# Designing a minibinder against RimM

RimM is a bacterial ribosome maturation factor that helps assemble the small ribosomal subunit. The binding site combines strands and loops near the C-terminal end of the chain shown, and the binder is a 63-residue helical miniprotein.

Target sequence: MVLGLITAPYGVRGWVRVKPYTQTPDGLSRYPTWWIGVGGEWRPMRVEGYRVHGRGGIAKLEGCLDRSEAEAYVRCEVAVPRSVLPETGEGEFYWVDLIGLRVESLDGSFLGEVSGILETGAHPVIRVVSERERLIPFVEQVVKEVDLERRVMRVDWGADF

Starting binder: PSLREEFEEARSDLVELAEKVPGTGMVDAAMEMFRYYERRFSAEFPDEVAALERRLRRRLGLQ

The predicted pose of the binder on its target:
Amino acid sequence: MVLGLITAPYGVRGWVRVKPYTQTPDGLSRYPTWWIGVGGEWRPMRVEGYRVHGRGGIAKLEGCLDRSEAEAYVRCEVAVPRSVLPETGEGEFYWVDLIGLRVESLDGSFLGEVSGILETGAHPVIRVVSERERLIPFVEQVVKEVDLERRVMRVDWGADF
Amino acid sequence: PSLREEFEEARSDLVELAEKVPGTGMVDAAMEMFRYYERRFSAEFPDEVAALERRLRRRLGLQ
Repeated sequence: MVLGLITAPYGVRGWVRVKPYTQTPDGLSRYPTWWIGVGGEWRPMRVEGYRVHGRGGIAKLEGCLDRSEAEAYVRCEVAVPRSVLPETGEGEFYWVDLIGLRVESLDGSFLGEVSGILETGAHPVIRVVSERERLIPFVEQVVKEVDLERRVMRVDWGADF
Repeated sequence: PSLREEFEEARSDLVELAEKVPGTGMVDAAMEMFRYYERRFSAEFPDEVAALERRLRRRLGLQ
């Protein structure tokens, strides 16, 4: 659920101004992890600090260290963490549970780790990162196994793409 | 699901992805995903796949 919008950098140490959509300006402070929509991709970011500032707030996001990095988040939406979502049904996965999985091709080659999820029309697309970035469709024809206990995803996706 | 249905879903995903990818540095990766679907669908839907490629290239800024 989208509960806010990043509107501007604040200062030079990577803080951002946030317009909360919550009933009170401090409503976002109850969530220690925010999902930030960057280029249509939702990324989890730990909130290291949040303070009410006027009618909105300012936030310090993990890994956002200076004004230039903060600029990259301007106009990005803020969503709540999955802890407020209902339990999934059979065969369904919260996309937060997919983040960090090791992605291997069917032949055992390591393709990278899931770093983000792009929501599309019919199916999510996972962003898989190693020394390069890959976009791999999260569809039955491609994703053959998701093992959340072993933290591994197996895909029919060629290493020589 | 029928092959037509699979194609329609892949096309929908690729079109929506093309709206989100420009300016992110992931244009080449998005085209790799198109080539995967092209290999699957060109024999059955050659004209529609060709039209899809042109549409995606425009949306991604590739001509």

The target's strands contribute V125, R127, L135 and P137, and its loops include T120 to H123, R132, W157 and F161. All structures and outcomes here are computed, and none is measured. Substitutions are always in the binder, and each variant is built from and compared with the running best, initially the starting binder.

## A29L

Predicted affinity decreases with A29L. In helix 2, A29 rests against the target's L135, and the leucine variant cannot be placed reliably on the target. The larger side chain may simply lack room.

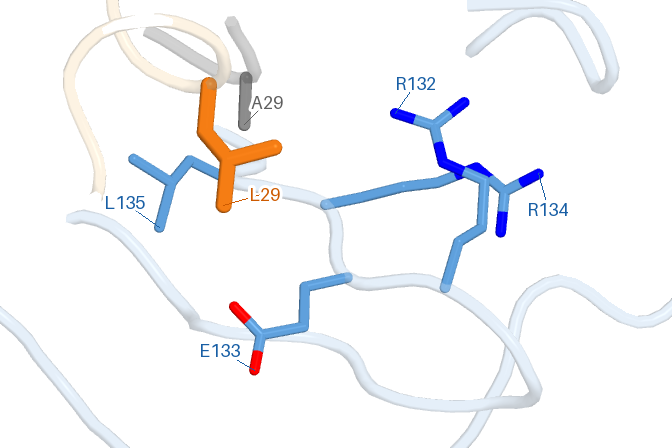
A29L beside target R132 to L135, with the old side chain in gray, the new in orange and target residues in blue. Here and below, any dashes link polar atoms that lie close in one sampled model; the text follows the consensus of the predictions, so the two can differ.

## L17M

With L17M, predicted affinity falls. L17 reaches the target's L135 from helix 1, while the methionine variant has no dependable binding mode. Both residues are hydrophobic, so leucine's branched shape may matter.

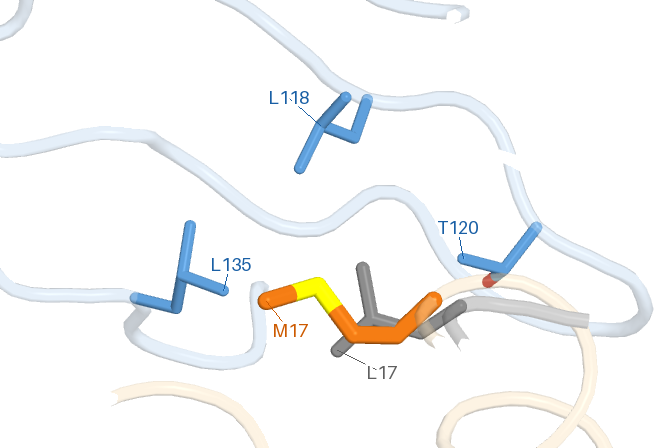
L17M overlaid on the earlier pose, near target L118, T120 and L135.

## E6R

Predicted affinity falls for E6R. The helix 1 glutamate hydrogen-bonds to the target's Q141, and a longer side chain of opposite charge may not reproduce that bond. The variant's placement is uncertain.

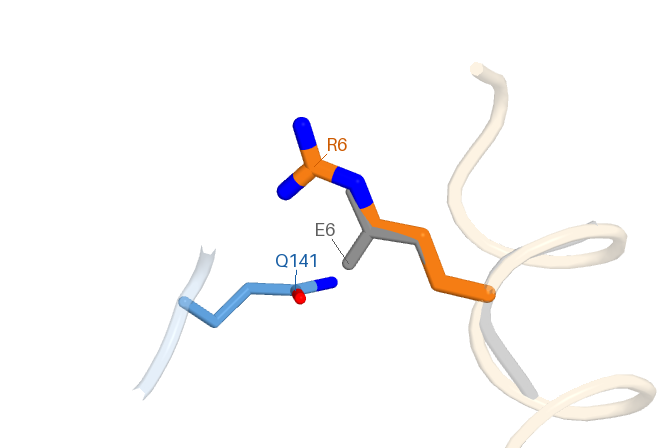
E6R overlaid on the earlier pose, near target Q141.

## E16T/S42A

E16T/S42A leaves predicted affinity about the same. In helix 1, E16 touches the target's T120 and hydrogen-bonds to the G121 backbone. The binder now shifts: T16 meets target F161, and binder Y37 gains a hydrogen bond to the target's L135 backbone. Position 42 has no lasting contact either way. The running best is unchanged.

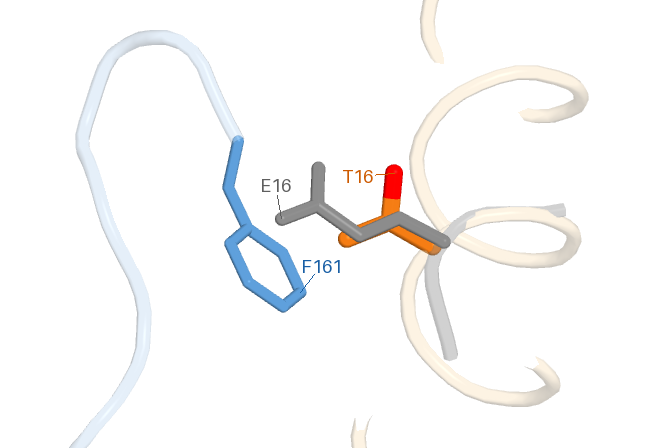
E16T near target F161, with the old binder overlaid on the new pose.

## L17Q/R39V

Predicted affinity decreases for L17Q/R39V, and no reliable complex emerges. Glutamine puts a polar amide where leucine meets the target's L135, a plausible cost. R39, in helix 2, has no regular target contact, but its substitution could also contribute.

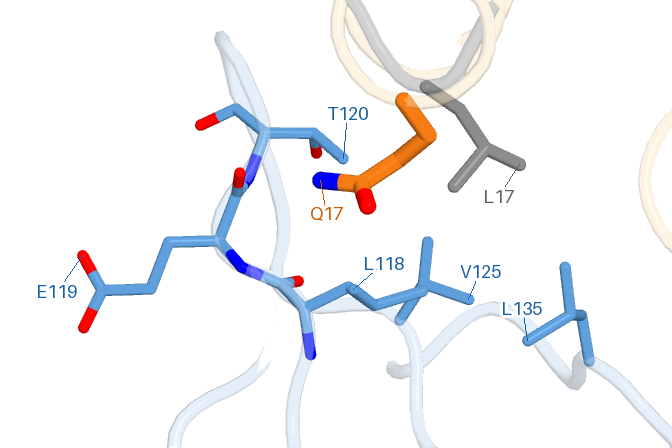
L17Q overlaid on the earlier pose, near target T120, V125 and L135.

## E16Y/L17F/R39W

With E16Y/L17F/R39W, predicted affinity falls. Aromatic rings replace side chains that touch the target's T120 and L135, and the binding mode becomes unclear. Crowding is possible, though no single substitution can be blamed.

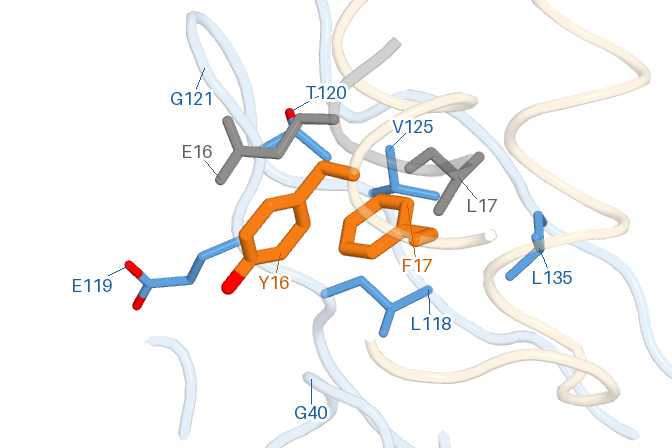
E16Y and L17F overlaid on the earlier pose, near target L118 to G121 and L135.

## E16R/L17K/A29V

E16R/L17K/A29V sees predicted affinity decrease, with no trustworthy placement. Both L17 and A29 touch the target's L135, so this hydrophobic patch is offered a charge and extra bulk together. Arginine also replaces the glutamate bonded to the target's G121 backbone.

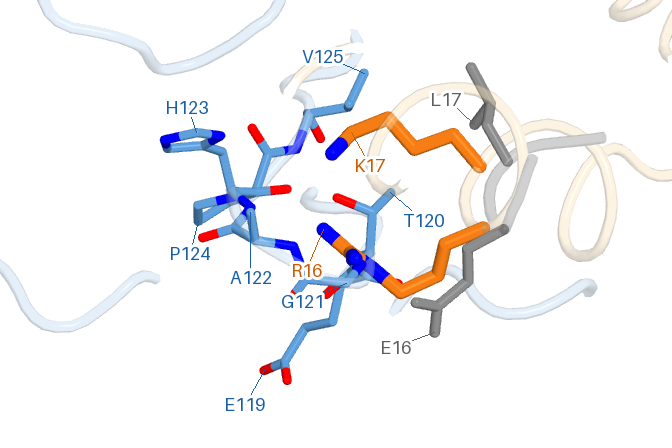
E16R and L17K overlaid on the earlier pose, near target E119 to V125.

## M26V/E32W/Y37L

Predicted affinity falls with M26V/E32W/Y37L. In the running best, loop residue M26 lies against the target's R127 and L135. In helix 2, E32 forms a salt bridge with target R132, and Y37 covers target P137. Tryptophan cannot form that salt bridge, but the variant's position is too uncertain to show which change matters.

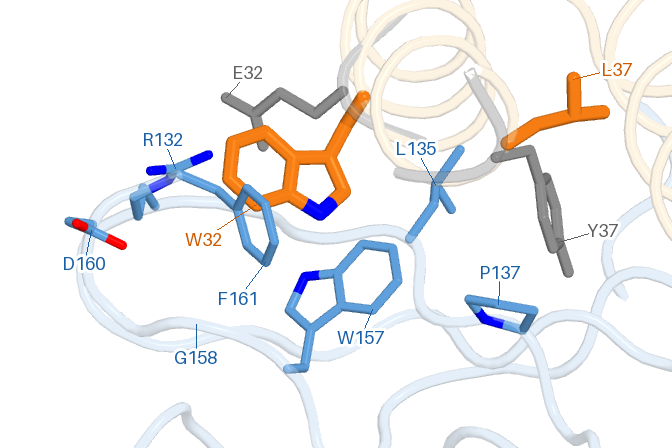
E32W and Y37L overlaid on the earlier pose, near target R132, P137 and F161.

## S12D/L17D

For S12D/L17D, predicted affinity decreases and the binder has no well-defined placement. S12, in helix 1, has no steady contact to lose. The likelier problem is aspartate facing the target's L135, since burying a charge without a partner is costly.

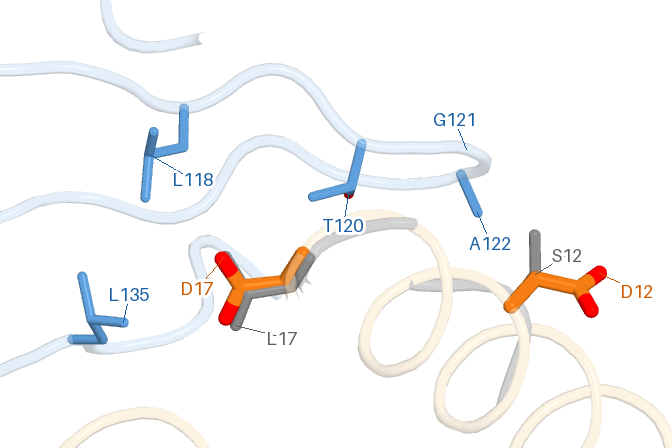
S12D and L17D overlaid on the earlier pose, near target T120 to A122 and L135.

## R39L

Predicted affinity falls with R39L alone. R39 makes no persistent target contact, yet the variant cannot be positioned reliably, so the contacts offer no explanation. This also cautions against blaming position 17 alone in the earlier variants that change R39.

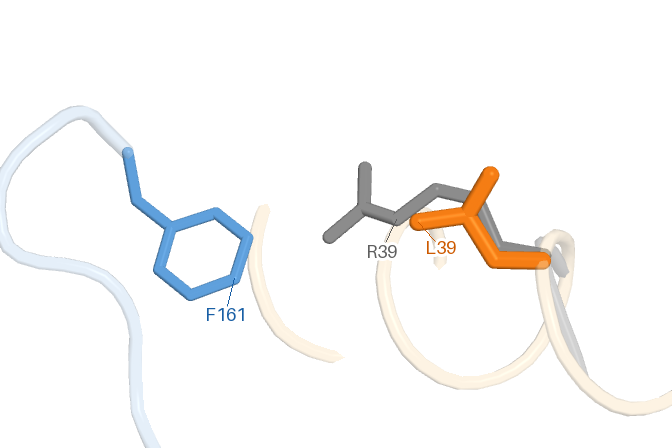
R39L overlaid on the earlier pose, near target F161.

## D13M/M26I

Predicted affinity holds roughly steady with D13M/M26I. In helix 1, D13 hydrogen-bonds to the target's T120 and H123 and to the backbone of A122 and H123. In a shifted pose, M13 instead lies against target T120, V125 and P137, while I26 keeps R127 and exchanges L135 for E133. Binder M33 and Y36 gain contacts with target I136 and F161, respectively. New packing may offset the lost hydrogen bonds, but the starting binder remains the running best.

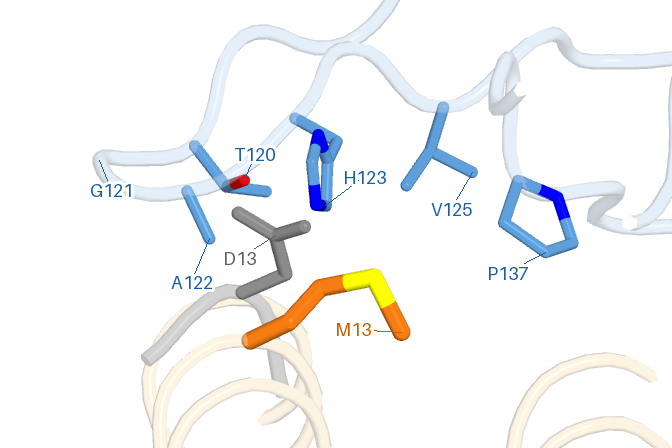
D13M near target T120 to H123, V125 and P137.

## K20M

With K20M, predicted affinity rises. K20, in helix 1, hydrogen-bonds to the target's E119 backbone, whereas methionine settles against L118 and T120. Binder Y36 also gains contact with target F161. Hydrophobic packing here appears to be worth more than lysine's hydrogen bond, and this variant becomes the running best.

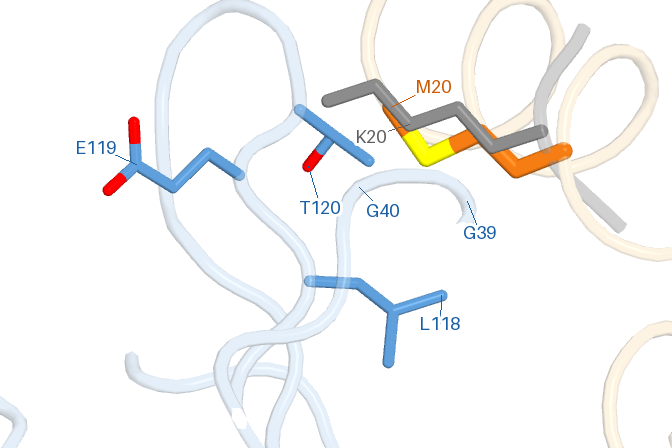
K20M near target L118, E119 and T120.

## E6R/S12E/A30P

Predicted affinity falls sharply for E6R/S12E/A30P, and no credible binding mode remains. The original residues only graze the target's Q141, G121 and L135, respectively. Proline probably disrupts helix 2, because it lacks the backbone NH that a helix needs. However, E6R is already unfavorable by itself, so the loss may be shared.

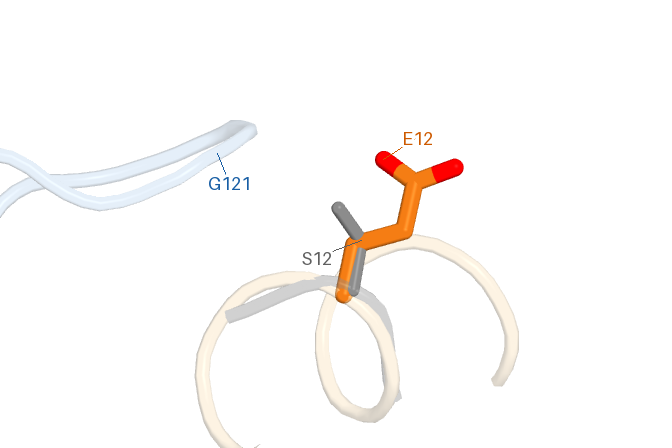
S12E overlaid on the earlier pose, near target G121.

## S12V/E16T

Predicted affinity increases with S12V/E16T. V12 brushes the target's T120, G121 and A122, where serine only grazes G121. T16 keeps the contact with target T120 and hydrogen-bonds to its backbone, replacing glutamate's bond to G121. Binder D13 loses a bond to the target's G121 backbone, and M20 loses contact with T120.

These short side chains may fit the loop more closely. E16T gives no gain in its earlier pairing, so the credit belongs to this combination, which is carried forward.

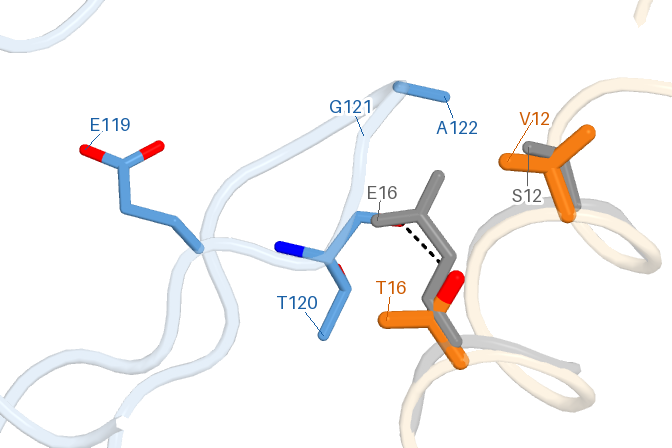
S12V and E16T near target E119 to A122.

## G25S

Predicted affinity is essentially unchanged by G25S. In the binder's loop, serine turns a glancing contact with the target's E133 into a hydrogen bond. Such a bond may gain little over bonding to water, and the running best keeps glycine.

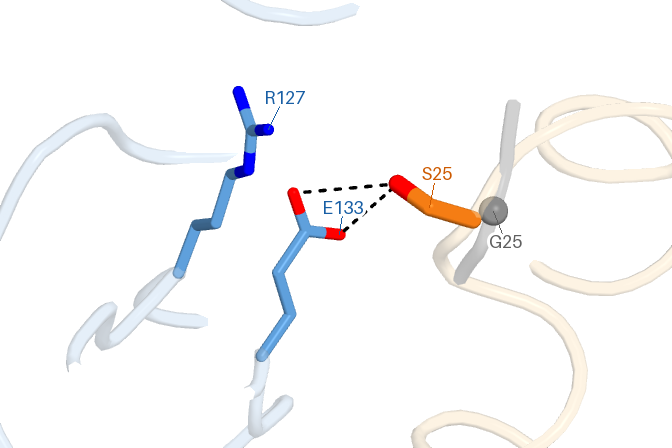
G25S near target R127 and E133.

## T16I

T16I brings a large decrease in predicted affinity. Isoleucine is branched like threonine but has no hydroxyl. The bond to the target's T120 backbone disappears, the binder shifts, and I16 meets target F161. The hydroxyl probably helps hold this design in place, although added bulk may matter too.

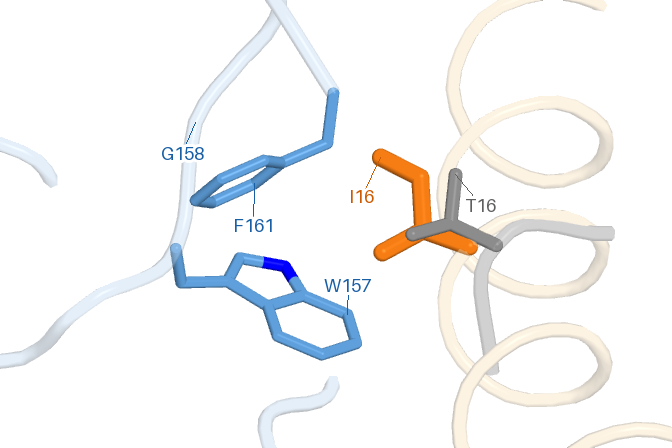
T16I near target W157, G158 and F161, with the old binder overlaid on the new pose.

## P22A/S42A/E44D

With P22A/S42A/E44D, predicted affinity rises, giving a new running best. Position 22 lies in the loop and positions 42 and 44 in helix 2. None touches the target consistently before or after, so contacts do not explain the gain. An effect on the binder's own fold is possible.

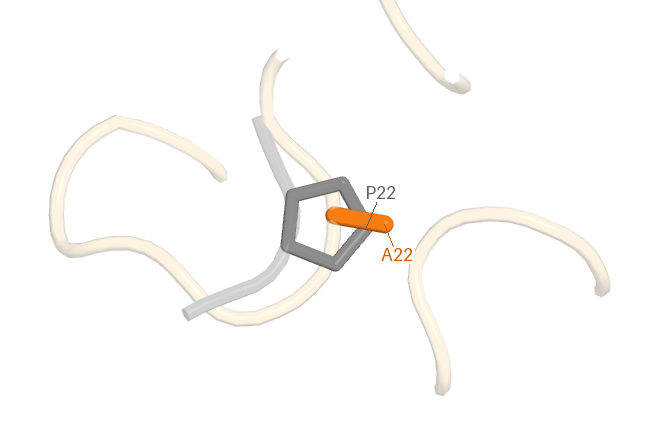
P22A, with no target residue close enough to be drawn.

## D13E/Y37N

Predicted affinity falls steeply with D13E/Y37N. The longer E13 touches the target's T120 and V125 but loses aspartate's hydrogen bonds to T120 and the backbone of A122 and H123. N37 gives up tyrosine's contact with target P137, which binder Y36 now reaches. Either loss could be responsible, and the variant is set aside.

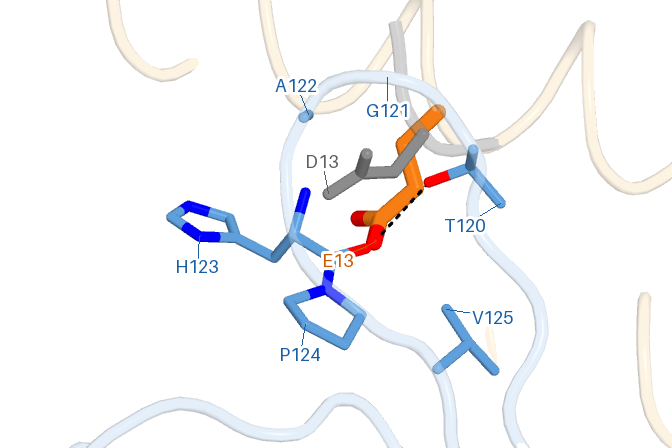
D13E near target T120 to V125.

## The final design

The best design overall carries S12V/E16T/K20M/P22A/S42A/E44D. Its predicted affinity is far higher than that of the starting binder, and its interface is modelled with confidence.

Final binder: PSLREEFEEARVDLVTLAEMVAGTGMVDAAMEMFRYYERRFAADFPDEVAALERRLRRRLGLQ

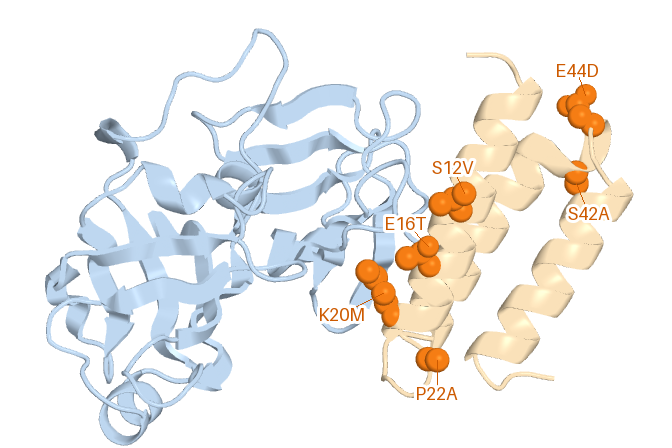
The final complex, with the target in pale blue, the binder in pale orange and side chains that differ from the start as orange spheres.

## What RimM wants from a binder

Along the target's T120 to H123 loop, the predictions favor well-placed hydrogen bonding. Binder D13 and T16 reach the loop's backbone with short polar side chains, and E9 bonds to H123.

Nearby, they favor hydrophobic side chains of the appropriate size. Binder M20 lies against target L118 and, in the final model, T120, while L17, M26 and the small A29 surround target L135. On helix 2, M33, Y36 and Y37 cover the surface formed by target V125, P137, V142 and W157, and acidic E32 pairs with target R132. The roles of these last four binder residues are inferred mainly from structure, since none is changed alone.

The predictions argue against replacing L17, enlarging A29, putting isoleucine at 16 or arginine at 6, and probably against proline within helix 2. They also favor keeping R39, even though it has no steady contact with the target.